A loop tryptophan stands out at this site on a YdhG-like domain-containing protein from Opitutaceae, among hydrophobic strand residues and charged helices. All structures and binding changes below are computed, and none has been checked by experiment.

Target sequence: MAPPKALAKPKTVAEYIAAADKKARPKLRALRKCIRTAAPGAVESLKWGMPAHSYKRILMIYGAFKNHVSLFAGTPVIRAFKKELAKHDTAGATVRFPFDQPLPLALIRKLTKHRVKDALEKDGKWRTKP

Starting minibinder: MKMTKEELKKEIDKNVLKVFSILRKAAKIDPDVPNADEVEINMAAVYDKMAQIEDKENLKVALKLAKKELKKLKKEYPKIAKQ

Each candidate swaps binder residues in the working design, the best so far. The starting design has no reliable predicted pose.

## Candidate 1

The swaps p.Lys49Glu/p.Gln52Asn alter two helix 2 residues with no assignable contacts. Computed binding goes down. The pose stays uncertain, leaving the drop unexplained.

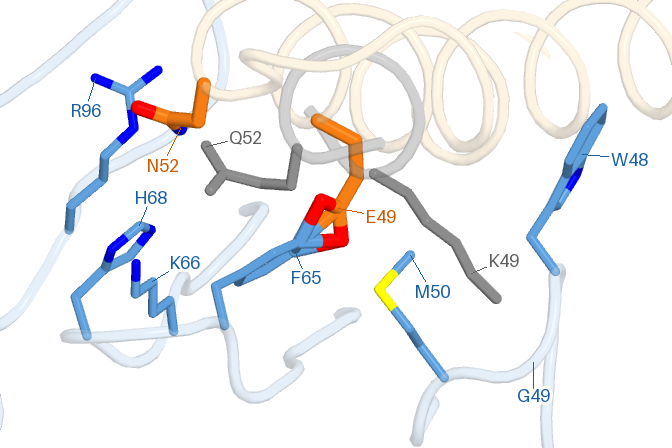
The p.Lys49Glu/p.Gln52Asn swaps with target Trp48, Met50 and Phe65, showing old side chains in gray, new ones in orange and target residues in blue. These views use one predicted model apiece and draw its polar contacts as dashes; the text goes by what most predictions agree on, which may be fewer bonds.

## Candidate 2

Also in helix 2, p.Glu40Gln/p.Asp48Lys replaces two acids with no known partners. Computed binding goes down, again without a dependable pose to interpret.

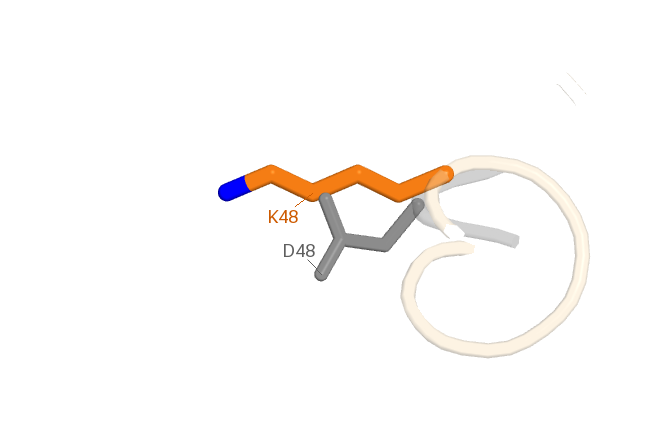
The p.Asp48Lys swap, with the old binder overlaid on the new pose and no target residue near enough to draw.

## Candidate 3

The pair p.Asn35Phe/p.Glu40Asp changes helix 2 residues whose contacts are likewise undefined. Computed binding goes up, and both swaps are kept. A credible pose emerges: Phe35 lies against target Arg57 and Trp126, while Asp40 hydrogen-bonds to target Thr75, including its backbone. Either anchor could help seat the helix.

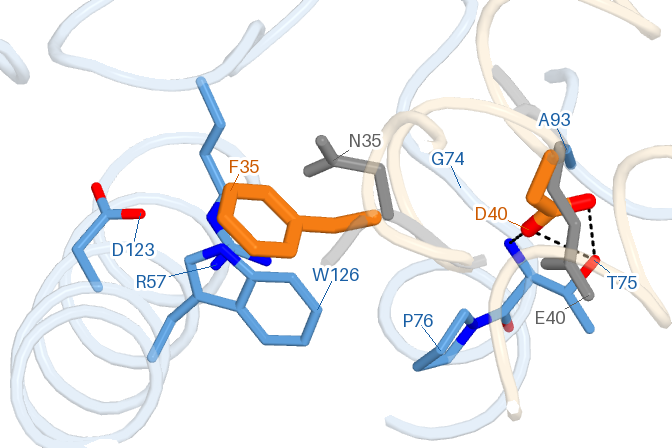
The p.Asn35Phe/p.Glu40Asp swaps with target Arg57, Thr75 and Trp126.

## Candidate 4

In p.Asp37Glu/p.Ala45Gly, the outgoing aspartate forms salt bridges with target Arg57, Arg115 and Lys122, near the like-charged Asp118. The alanine rests on target Ile61 and Phe72. Computed binding goes down sharply, and the pose becomes unreliable. Glycine may cost packing and helix stability, or the longer acid may fit poorly.

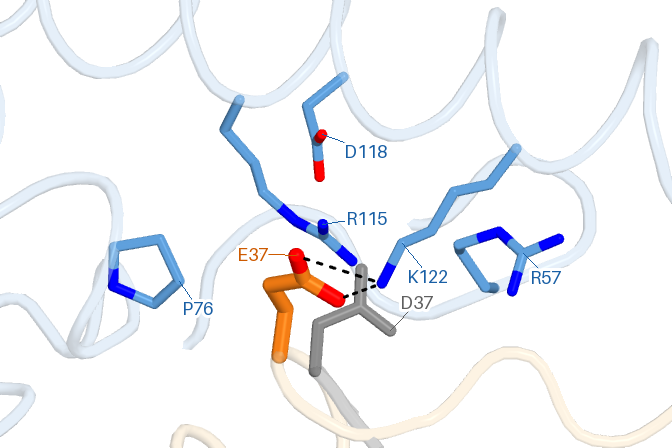
The p.Asp37Glu swap with target Arg57, Arg115, Asp118 and Lys122.

## Candidate 5

Before p.Asn42Glu/p.Asp48Glu, binder Asn42 touches and hydrogen-bonds to target Trp48. Binder Asp48 contacts target Phe65 and Phe72, hydrogen-bonds to Ser70 and pairs with Arg96. Computed binding goes up, and both swaps enter the working design. The glutamates retain these contacts: Glu42 adds target Ile58, while Glu48 adds packing against target Arg96 and a hydrogen bond to His68. Their longer reach probably helps.

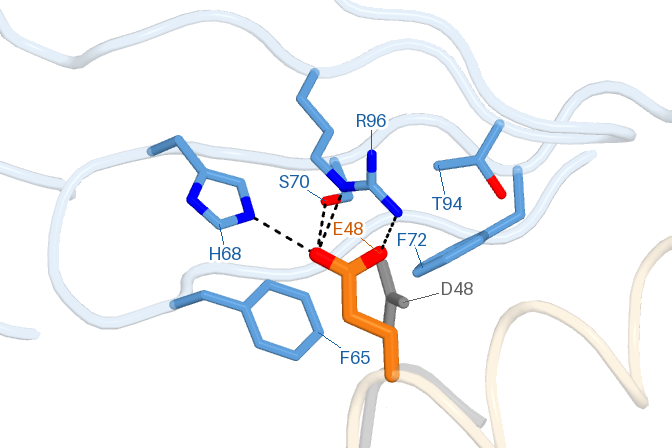
The p.Asp48Glu swap with target His68, Ser70, Phe72 and Arg96.

## Candidate 6

The swap p.Pro34Ala removes a proline that leans on target Arg57 from the start of helix 2. Computed binding goes up substantially, so it is carried forward. Ala34 only grazes the target, but binder Asp32 gains a salt bridge to target Arg57, and binder Val33 and Ile41 reach target Lys122 and Met60, respectively. Releasing proline's backbone constraint may let the neighbors settle.

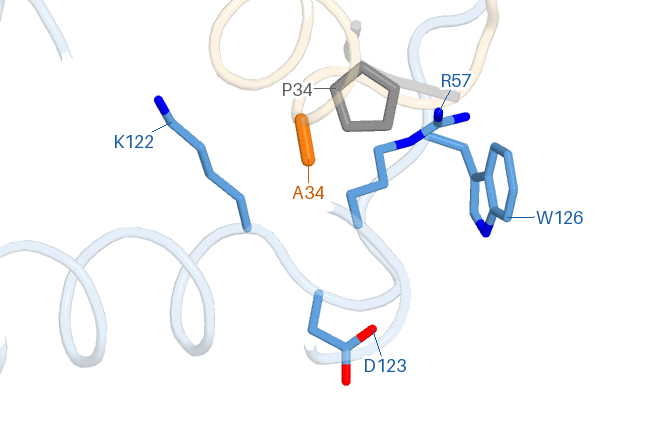
The p.Pro34Ala swap with target Arg57 and Lys122.

## Candidate 7

With p.Asp37Gly/p.Glu48Asp, the swaps fall on Asp37, paired with target Arg115 and Lys122, and Glu48, which spans the target strands around Ser70. Computed binding holds about level, and neither is adopted. Gly37 forfeits its salt bridges, while Asp48 keeps target Ser70, Phe72 and Arg96 but loses His68 and Phe65. Relief from repulsion by target Asp118 might offset these losses.

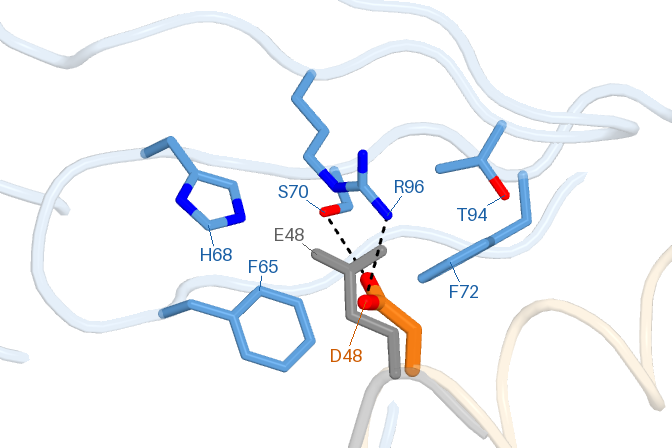
The p.Glu48Asp swap with target His68, Ser70 and Arg96.

## Candidate 8

In helix 3, p.Ala66Ile enlarges a residue with no persistent target contact. Computed binding goes down. Ile66 reaches target Trp48, but binder Glu38 loses its salt bridge to target Arg57, and packing against target Met50 and Met60 is lost. The bulk may displace helix 2.

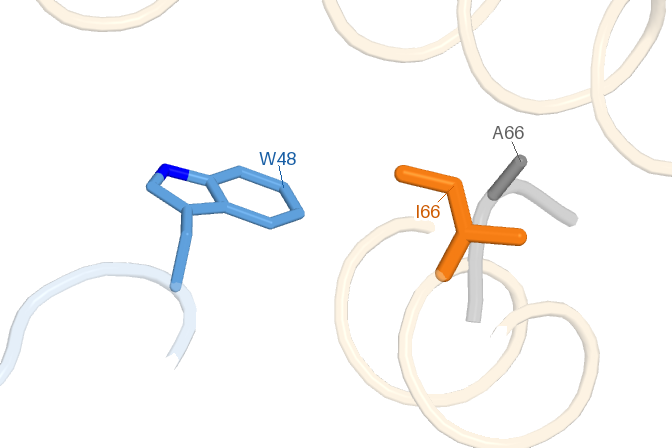
The p.Ala66Ile swap with target Trp48.

## Candidate 9

The swap p.Leu65Ile reshapes a helix 3 contact with target Trp48. Computed binding is essentially unchanged, and the leucine stays. Ile65 touches the same ring, although binder Met50 no longer does, suggesting that either isomer can serve.

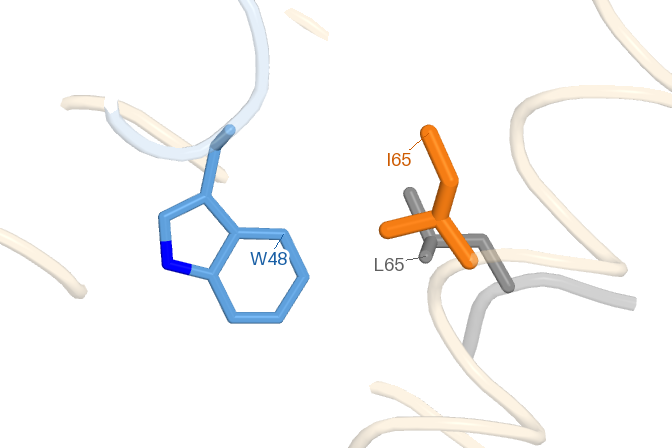
The p.Leu65Ile swap with target Trp48.

## Candidate 10

In p.Phe35Tyr/p.Ile41Val, the original phenylalanine meets target Arg57, and the isoleucine nestles among target Met60, Ile61, Phe72, Ala73, Gly74 and Arg115. Computed binding goes down. Tyr35 makes no lasting contact, and Val41 falls short of target Gly74 and Arg115. Either packing loss could be responsible.

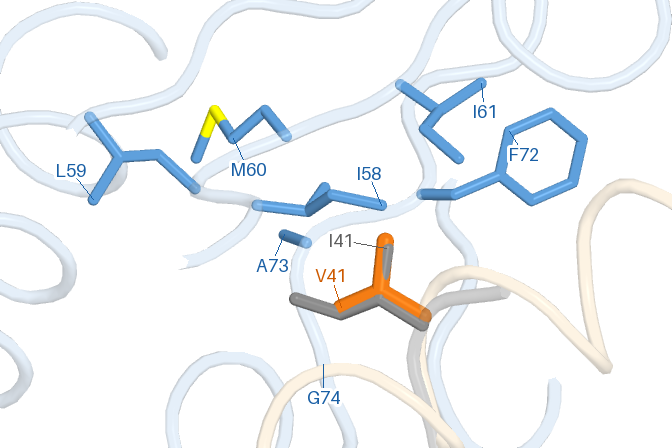
The p.Ile41Val swap with target Ile61, Phe72 and Gly74.

## Candidate 11

The pair p.Asp32Gln/p.Glu38Arg replaces two acids that pair with target Arg57. Loop residue Asp32 also engages target Lys56 and Trp126, and Glu38 hydrogen-bonds to the backbone of target Ile58. Here computed binding goes down. Gln32 retains only target Trp126, and Arg38 disengages, plausibly because this basic loop prefers negative partners.

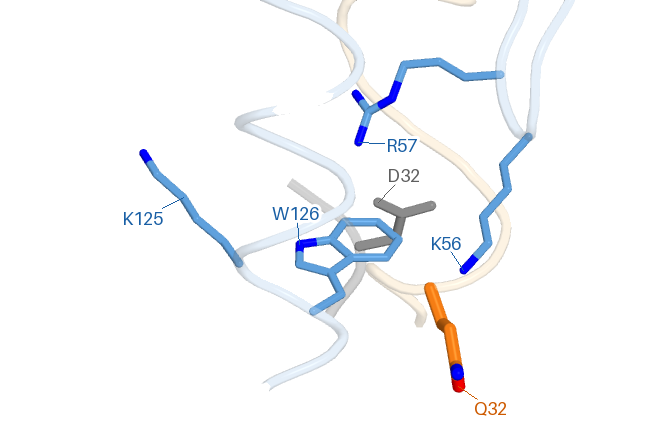
The p.Asp32Gln swap with target Lys56, Arg57 and Trp126.

## Candidate 12

At the entry to helix 2, p.Val33Ser/p.Ala34Thr replaces a valine touching target Lys122, Lys125 and Arg127, and an alanine brushing Arg57 and Lys122. Computed binding goes up, and both swaps are kept. Ser33 makes little contact, but Thr34 sits against target Ala119, Lys122 and Asp123, hydrogen-bonding to Asp123 through side chain and backbone. Binder Asp30 replaces Asp32 in pairing with target Arg57. The new bonds probably help outweigh salt bridges lost at binder Asp32 and Asp37.

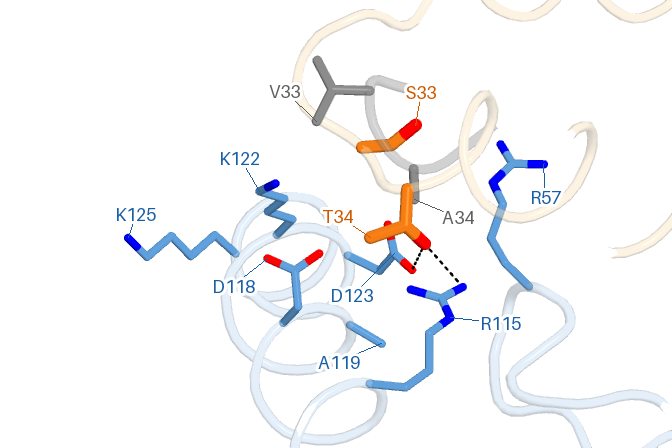
The p.Val33Ser/p.Ala34Thr swaps with target Ala119, Lys122 and Asp123.

## Candidate 13

The combination p.Phe35Tyr/p.Glu48Asp revisits the ring against target Arg57 and the acid bonded to target His68, Ser70 and Arg96. Computed binding goes down steeply. Tyr35 still meets target Arg57, but Asp48 loses its hydrogen bonds to target His68 and Ser70, and binder Thr34 leaves target Asp123. Since Asp48 was tolerated alongside Gly37, the tyrosine or the changed background may matter.

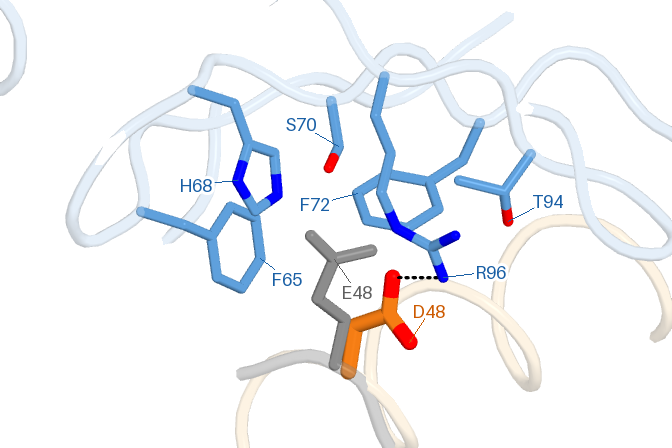
The p.Glu48Asp swap with target His68, Ser70 and Arg96.

## Candidate 14

The swaps p.Ala27Gly/p.Leu65Ile involve a helix 1 alanine without steady target contact and the leucine on target Trp48. Computed binding goes down by a large margin. Ile65 keeps its contact, but binder Thr34 loses its bonds to target Asp123. Because p.Leu65Ile alone was neutral earlier, glycine loosening helix 1 is the likelier cause.

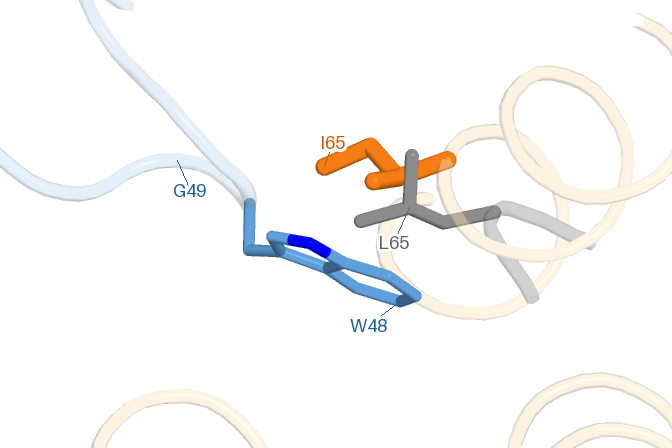
The p.Leu65Ile swap with target Trp48 and Gly49.

## Candidate 15

The single swap p.Phe35His changes the ring lying against target Arg57. Computed binding goes down. His35 scarcely reaches that arginine, binder Asp30 loses its salt bridge to it, and binder Thr34 loses its bonds to target Asp123. A smaller, more polar ring seems to support this region less well.

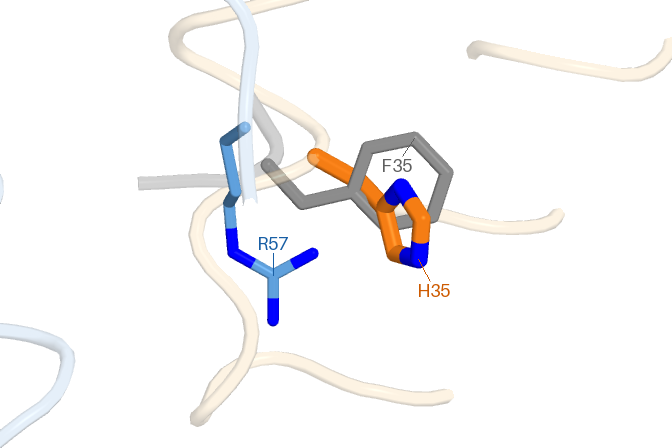
The p.Phe35His swap with target Arg57.

## Candidate 16

With p.Ile41Glu, an acid replaces the side chain set among target Ile61, Phe72, Ala73, Gly74 and Arg115. Computed binding goes down heavily, and no trustworthy pose remains. Burying a charge in this largely nonpolar patch is probably too costly.

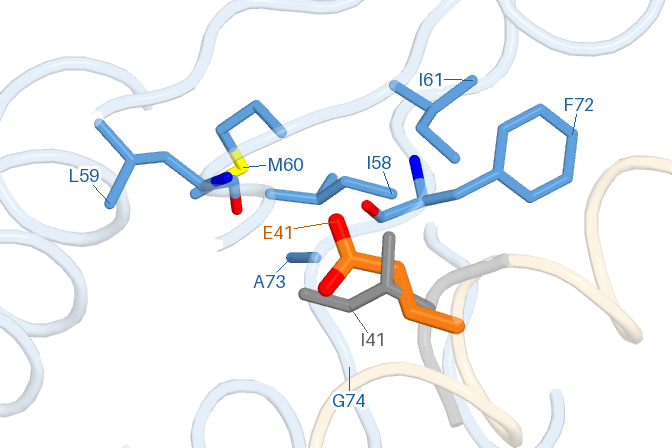
The p.Ile41Glu swap with target Ile61, Phe72 and Ala73.

## Overall result and design advice

Candidate 12 is the best design, with a confidently modelled interface and computed binding far above the start. It carries p.Val33Ser/p.Pro34Thr/p.Asn35Phe/p.Glu40Asp/p.Asn42Glu/p.Asp48Glu.

Final sequence: MKMTKEELKKEIDKNVLKVFSILRKAAKIDPDSTFADEVDIEMAAVYEKMAQIEDKENLKVALKLAKKELKKLKKEYPKIAKQ

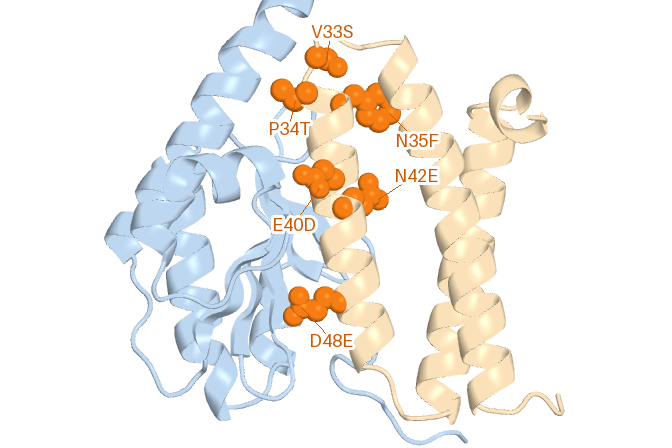
The final complex, with the target pale blue, the binder pale orange and side chains that differ from the start as orange spheres.

The predictions favor a binder whose helix 2 presents a nonpolar center, Ile41 and Ala45, to target Ile61 and Phe72. Acids flank it: binder Asp30 and Glu38 for target Arg57, Asp40 for target Thr75, and Glu48 for target His68, Ser70 and Arg96. At the helix's start, they favor Thr34 bonded to target Asp123 and Phe35 against target Arg57. Target Trp48 is surrounded by binder Val19, Val46, Met50 and Leu65, with a hydrogen bond from Glu42.

Single swaps argue against proline at binder position 34, histidine at 35, an acid at 41 and isoleucine's bulk at 66. Paired swaps suggest, less firmly, avoiding tyrosine at 35, arginine at 38 and glycine at helical positions 27 and 45.